# Nanobody mutations against YhcF

The target is the DNA-binding transcriptional regulator YhcF (GntR family), from the Terrabacteria group.

Target sequence: MILDFNSEKAIYLQLAEAIEDNVLKDIFEEESQIPSTTEMSVSFKINPATAGKGVNLLVDEGIIYKKRGVGMFVSVGAKEKILSKRKESFYEGFICALINEAEKLNITKSEIIKMIERGFDDECN

Starting nanobody (VHH, numbered sequentially): ELQLVESGGGLVQAGGSLTVSCAASGFTVVKYYMGWSRQAPGKERELVAGIFVFGVTDYADTVKGRFTISRDNAKNTLYLQMNSLKPEDTAMYYCARSDSWGPRGLEDFDYWGQGTQVTVSG

Backbone model:
Amino acid sequence: MILDFNSEKAIYLQLAEAIEDNVLKDIFEEESQIPSTTEMSVSFKINPATAGKGVNLLVDEGIIYKKRGVGMFVSVGAKEKILSKRKESFYEGFICALINEAEKLNITKSEIIKMIERGFDDECN
Amino acid sequence: ELQLVESGGGLVQAGGSLTVSCAASGFTVVKYYMGWSRQAPGKERELVAGIFVFGVTDYADTVKGRFTISRDNAKNTLYLQMNSLKPEDTAMYYCARSDSWGPRGLEDFDYWGQGTQVTVSG
């Protein structure tokens, strides 16, 4: 299952991320049509309003666009927009959490740097 | 040229397990809705499993909990893992592709494989 109903992350955010992941993987190519809000609602077994909220987030960000009477499409440049957005949030989503936990465990800055170097060499599990 | 080639069928004892495979060529499996159907002798073909482009799966009630559809992007291959097999699962199993994001019936599938026979004895 792509959506985790037991997660603290809102379902509409998870749907938006699933659409973005398919764009990044070229499953949804730029300028190609994607499933409708209704098709997503039926397939994921979620409320149409929730599916709509996830879709509208991406419309507002310019990642997808709607053609009246036709459907929804991936915007030109969507892949780069997604990457830029995720890189900008990387510090708050991962680095701050890392630093806070390291402080609790009395792990020094130099120890963290060595762990990061090991992670790039050994591929994290 | 688009092709779907099933394999892995055979004879298995009731309660046993079997995995059938569908190798696709000419298109990328993960970009489409893919399904498995089956046809028992003297019966109409029925859809038993499907996998949506997001990876969400759906099953016929008669196989739910026993069958698992999956796909391997690197091998461009669709699978059907069949557990706790019953004599009534005996059928020719067909792999199919749809251009529709949510096919409502067999008519919405545009390419079909040749099928692989699964026979459950006992």
């Amino acid at each position: 299952m792509i959506l985790d109903f037991n997660s603290e992350k809102a379902i509409y955010l998870q749907l938006a991320e699933a659409i973005e992941d398919n764009v990044l993987k070229d499953i949804f190519e730029e300028e190609s049509q994607i499933p409708s809000t209704t098709e997503m609602s039926v397939s994921f077994k979620i409320n149409p309003a929730t599916a709509g909220k996830g879709v509208n987030l991406l419309v507002d960000e310019g990642i997808i666009y709607k053609k009246r009477g036709v459907g929804m499409f991936v915007s030109v440049g969507a892949k780069e927009k997604i990457l830029s957005k995720r890189k900008e949030s990387f510090y708050e989503g991962f680095i701050c959490a890392l630093i806070n936990e390291a402080e609790k465990l009395n792990i020094t800055k130099s120890e963290i740097i060595k762990m990061i170097e090991r992670g790039f060499d050994d591929e994290c599990n | 040229e688009l092709q779907l080639v099933e394999s892995g069928g055979g004879l298995v004892q009731a309660g046993g397990s079997l995995t059938v495979s569908c190798a696709a060529s000419g298109f990328t499996v993960v970009k489409y809705y893919m399904g498995w159907s089956r046809q028992a002798p003297g019966k109409e073909r029925e859809l038993v499993a499907g996998i949506f482009v997001f990876g969400v799966t759906d099953y016929a009630d008669t196989v739910k909990g026993r069958f698992t559809i999956s796909r391997d992007n690197a091998k461009n291959t669709l699978y059907l893992q069949m557990n706790s097999l019953k004599p009534e699962d005996t059928a020719m199993y067909y792999c199919a592709r749809s251009d529709s994001w949510g096919p409502r019936g067999l008519e919405d599938f545009d390419y079909w494989g040749q099928g692989t026979q699964v026979t459950v004895s006992g």

Nothing here is measured: all structures and effects on binding are computed predictions.

## Round 1: F54->W

With F54->W in CDR2, the design ranks far lower than the starting nanobody, which remains the parent. Binder F54 lies in a largely hydrophobic patch formed by target A18, I19, N22, F28, M40 and F44. The variant cannot be placed reliably on the target, so the larger ring may be hard to accommodate in this parent.

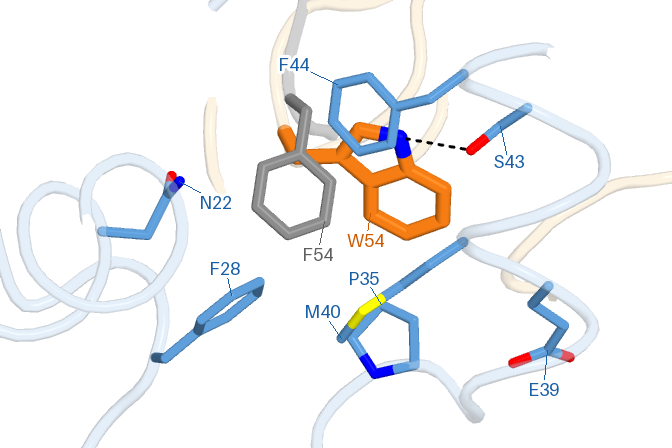
F54->W near target N22, F28, M40 and F44, with the old side chain gray, the new one orange and target residues blue. Here and below, any dashes link polar atoms that lie close in one sampled model; some don't hold up in repeat predictions, and the text doesn't count them.

## Round 2: F52->N

Predicted affinity is far higher with F52->N in CDR2, and the variant becomes the parent. The phenylalanine rests against target P35 and S43, whereas asparagine hydrogen-bonds to S43. Binder V53 gains a backbone hydrogen bond to target N22, binder W101 reaches target F28, and binder F54 loses its contact with N22. A small polar group probably suits the serine hydroxyl better and may let neighboring residues settle.

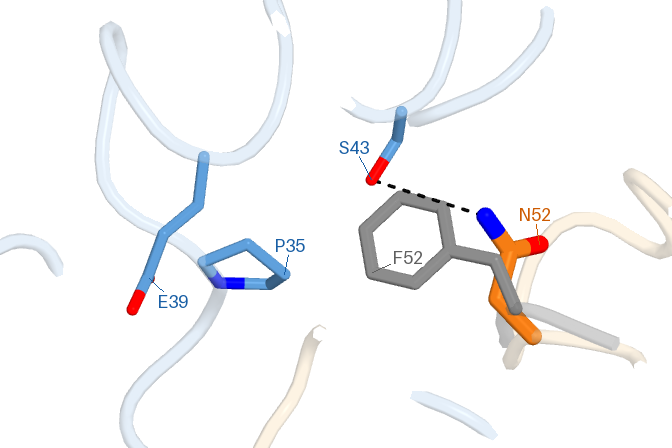
F52->N beside target P35, E39 and S43.

## Round 3: F54->L

The F54->L variant ranks far lower and is dropped. In the parent, F54 contacts target A18, I19, F28, P35, M40 and F44; with leucine, no dependable binding mode emerges. Hydrophobicity alone seems insufficient, perhaps because this patch needs a broad, flat ring.

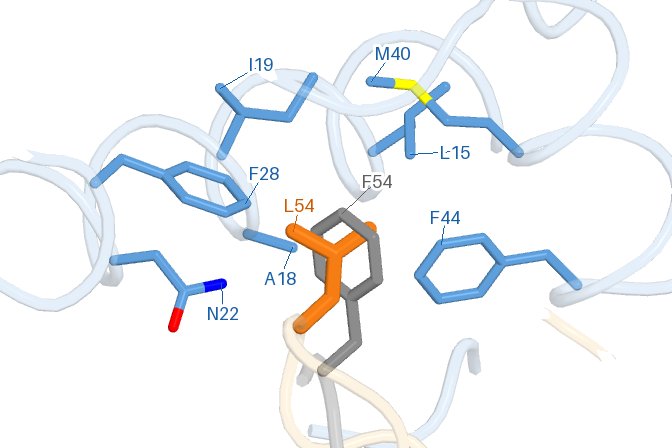
F54->L among target A18, I19, F28, M40 and F44.

## Round 4: V56->M

V56->M in CDR2 leaves predicted affinity about the same, and the parent stays. Valine touches target F44, and the longer methionine also reaches S43. Meanwhile binder F54 loses contact with target M40, so the gain and loss may cancel.

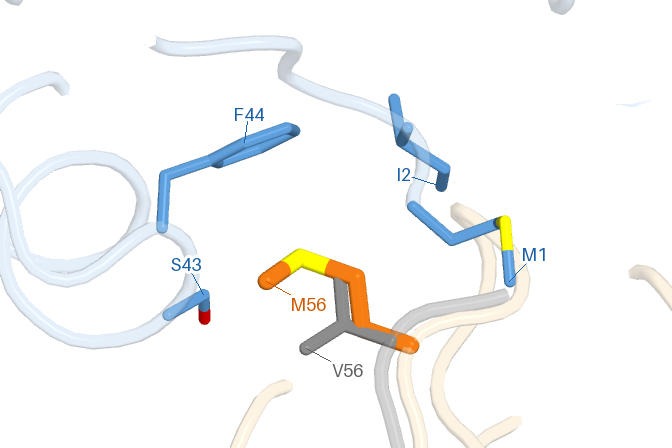
V56->M with target M1, I2, S43 and F44.

## Round 5: F54->V

Predicted affinity is far lower for F54->V, so phenylalanine is retained. Its ring spans the target's hydrophobic patch, including F28 and F44, while the valine variant has no reliable placement. A short, branched side chain probably leaves much of that surface uncovered.

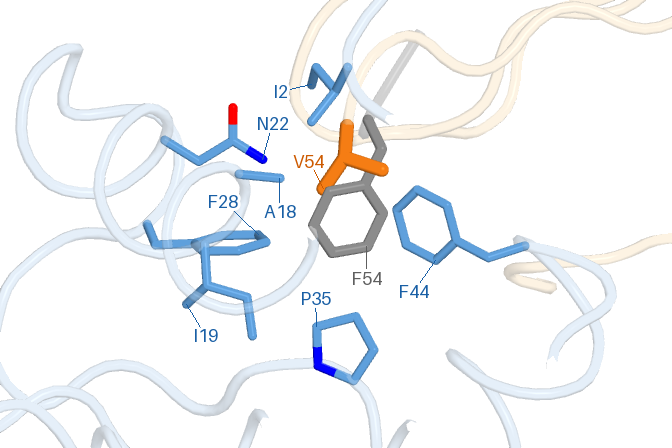
F54->V near target A18, I19, F28, P35 and F44.

## Round 6: W101->F

W101->F in CDR3 ranks higher and is carried forward. Tryptophan contacts target F28, I34, P35 and E39. Phenylalanine keeps I34 and P35, adds Q33, and gives up F28 and E39. The smaller ring may fit more neatly along the target loop from Q33 to P35.

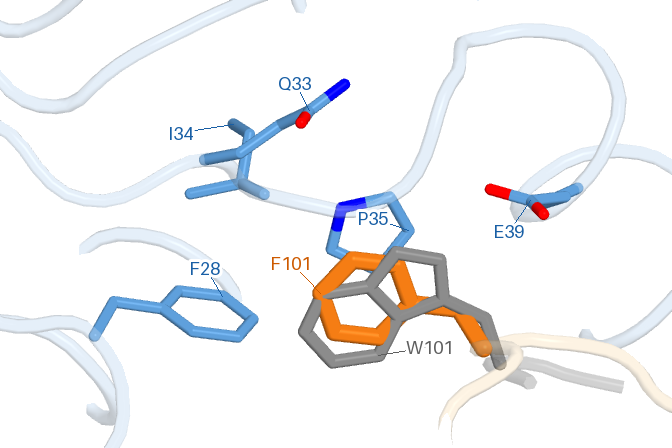
W101->F beside target F28, Q33, I34, P35 and E39.

## Round 7: P103->L

The CDR3 mutation P103->L lowers predicted affinity and is not kept. Neither residue makes a lasting contact with the target, so contacts do not explain the result. Proline restricts the backbone and may help shape the loop that presents binder F101.

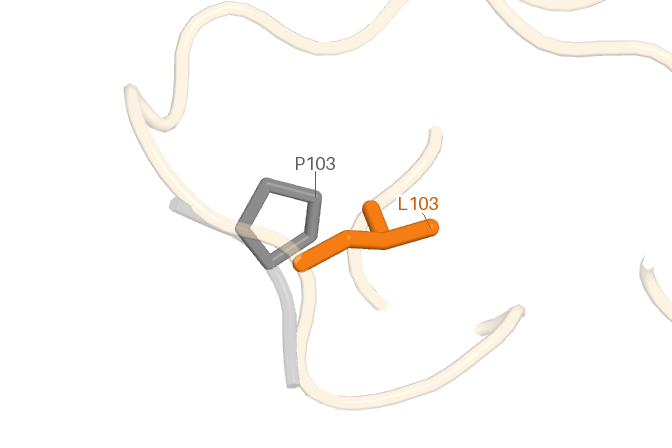
P103->L, with no target residue close enough to be drawn.

## Round 8: K31->N

With K31->N in CDR1, the design ranks far lower, and lysine stays. Binder K31 lies against target I27 and forms a salt bridge with E29. The variant's position on the target is uncertain. Asparagine is shorter and uncharged, so it probably replaces neither the packing nor the charge pairing.

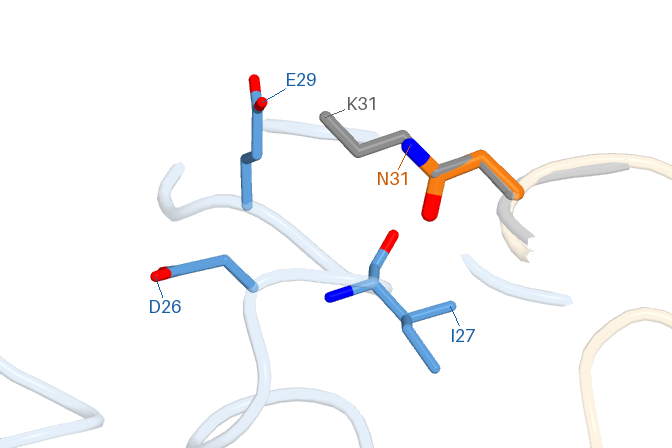
K31->N laid onto the parent's pose, near target D26, I27 and E29.

## Round 9: G102->K

G102->K in CDR3 ranks lower and is set aside. Glycine only grazes target E39, and lysine finds no stable partner despite that nearby negative charge. Binder F101 trades target Q33 and I34 for S43, while binder F54 trades target P35 for N22. Adding a side chain here may distort the loop and displace F101.

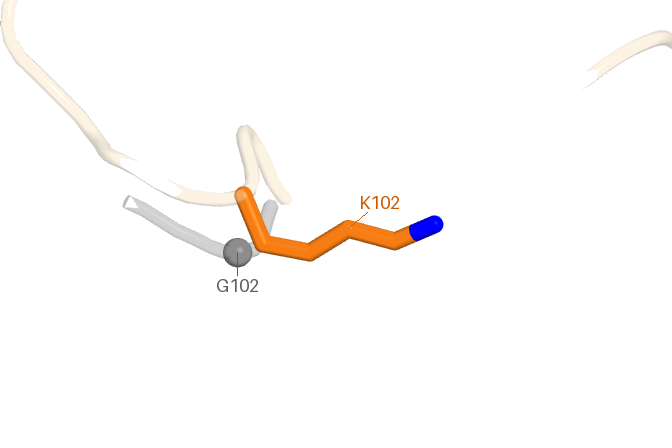
G102->K, with no target residue within drawing range.

## Round 10: N52->S

Predicted affinity is essentially unchanged by N52->S, and the parent keeps asparagine. The hydrogen bond to target S43 gives way to a glancing contact. This suggests that the gain in round 2 owes more to replacing the bulky phenylalanine than to that particular bond.

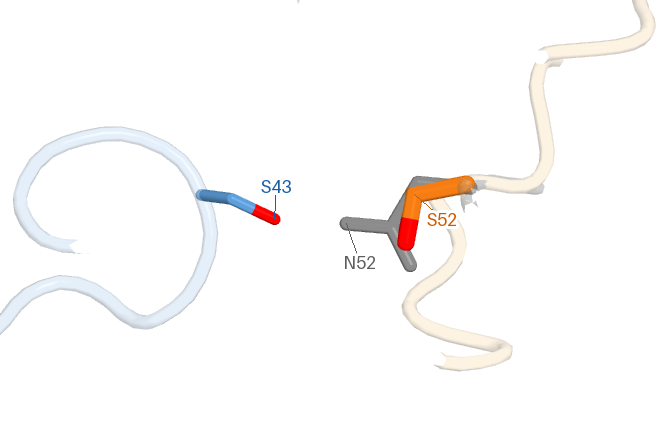
N52->S next to target S43.

## Round 11: F101->I

The F101->I variant ranks far lower and is discarded. Phenylalanine covers target Q33, I34 and P35, whereas isoleucine meets P35 and E39. Branching close to the backbone, it probably cannot lie along the target loop as a flat ring does.

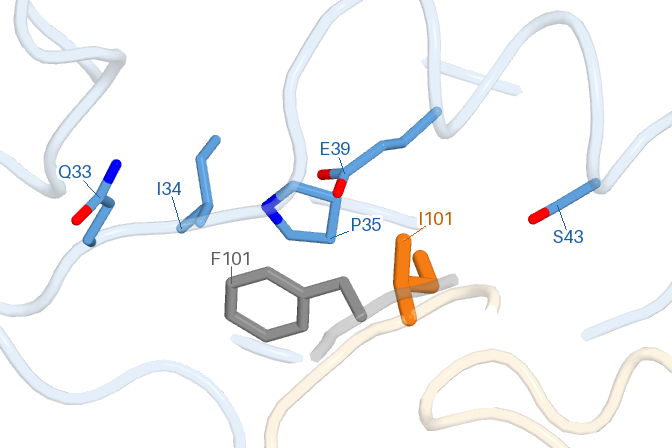
F101->I with target Q33, I34, P35, E39 and S43.

## Round 12: F101->L

F101->L gives lower predicted affinity, leaving the parent in place. Leucine keeps target P35 but exchanges Q33 and I34 for E39, M40 and S43, and binder F54 loses target P35. Both aliphatic replacements thus leave Q33 and I34, and contacts on the adjoining target helix apparently do not compensate.

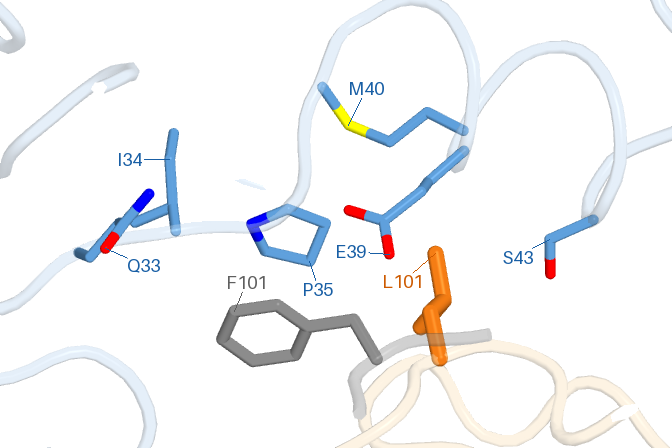
F101->L among target Q33, I34, P35, E39, M40 and S43.

## Round 13: F54->W

On the parent carrying F52->N + W101->F, the mutation F54->W ranks higher and is adopted. Tryptophan preserves phenylalanine's contacts with target A18, I19, F28, P35, M40 and F44, along with a backbone-to-backbone hydrogen bond to target M1. It adds packing against target N22 and a hydrogen bond to E39, presumably through the ring NH that phenylalanine lacks.

The same mutation ranks far lower in round 1. The smaller residues now at binder positions 52 and 101 may make room for it, though no variant separates their contributions.

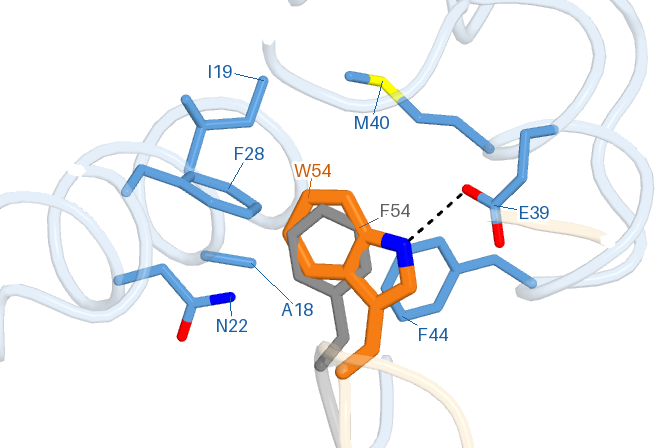
F54->W among target A18, I19, N22, F28, E39, M40 and F44.

## Round 14: W54->R

Predicted affinity is far lower with W54->R, so tryptophan remains. It covers the hydrophobic patch and hydrogen-bonds to target E39, whereas arginine yields no trustworthy complex. Arginine could in principle pair with E39, but burying its charge among nonpolar residues is likely costly.

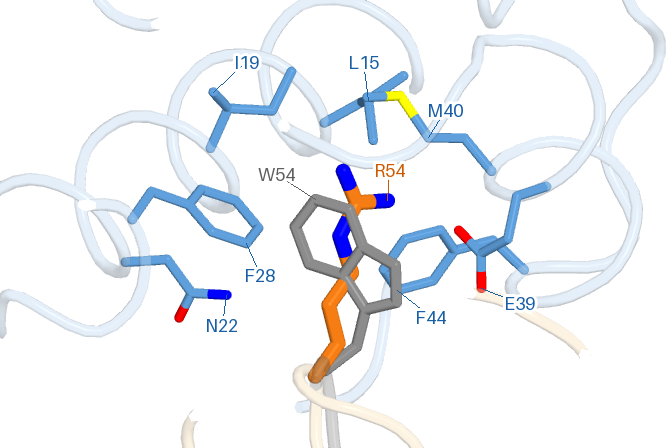
W54->R laid onto the parent's pose, near target I19, F28, E39, M40 and F44.

## Round 15: G55->I

G55->I in CDR2 ranks lower and is not carried forward. Both residues merely brush target M1. Binder V53 gains target I27, and binder W54 gains a hydrogen bond to the backbone of target A18 but loses I19. Binder F101 also loses a contact it has with target E39 in this parent. Glycine may permit a turn that seats W54 more favorably.

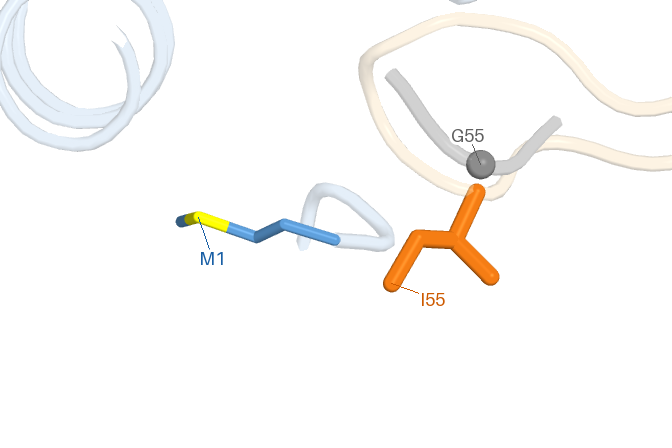
G55->I beside target M1.

## Final design: F52->N + F54->W + W101->F

The best design overall comes from round 13. It ranks far higher than the starting nanobody, and its interface is predicted with confidence.

Final sequence: ELQLVESGGGLVQAGGSLTVSCAASGFTVVKYYMGWSRQAPGKERELVAGINVWGVTDYADTVKGRFTISRDNAKNTLYLQMNSLKPEDTAMYYCARSDSFGPRGLEDFDYWGQGTQVTVSG

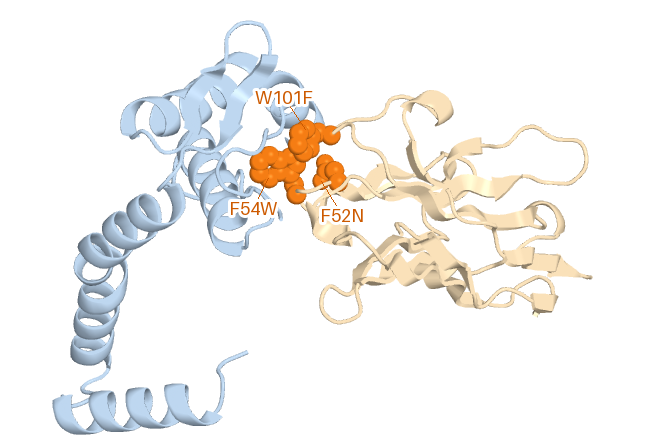
The whole final complex, with the target pale blue, the binder pale orange and the side chains from F52->N + F54->W + W101->F as orange spheres.

## What the predictions favor against YhcF

The predictions favor an aromatic residue at binder position 54, covering target A18, I19, F28, P35, M40 and F44. Tryptophan, which also hydrogen-bonds to target E39, is preferred alongside binder N52 and F101, but phenylalanine is preferred in the starting background. At binder position 101, phenylalanine along target Q33 to P35 ranks above tryptophan. Binder position 52 suits a small polar residue, asparagine or serine, near target S43.

Around this core, binder K31 supplies a long, positively charged side chain for target I27 and E29. Binder V30 and V53 contact target I27 and F28 respectively, though neither is varied, and position 56 accepts valine or methionine.

In the binder, the predictions disfavor leucine, valine or arginine at 54, isoleucine or leucine at 101, phenylalanine at 52 and asparagine at 31. They also favor keeping G55, G102 and P103, which make little or no contact but may shape the loops that hold the aromatic residues in place.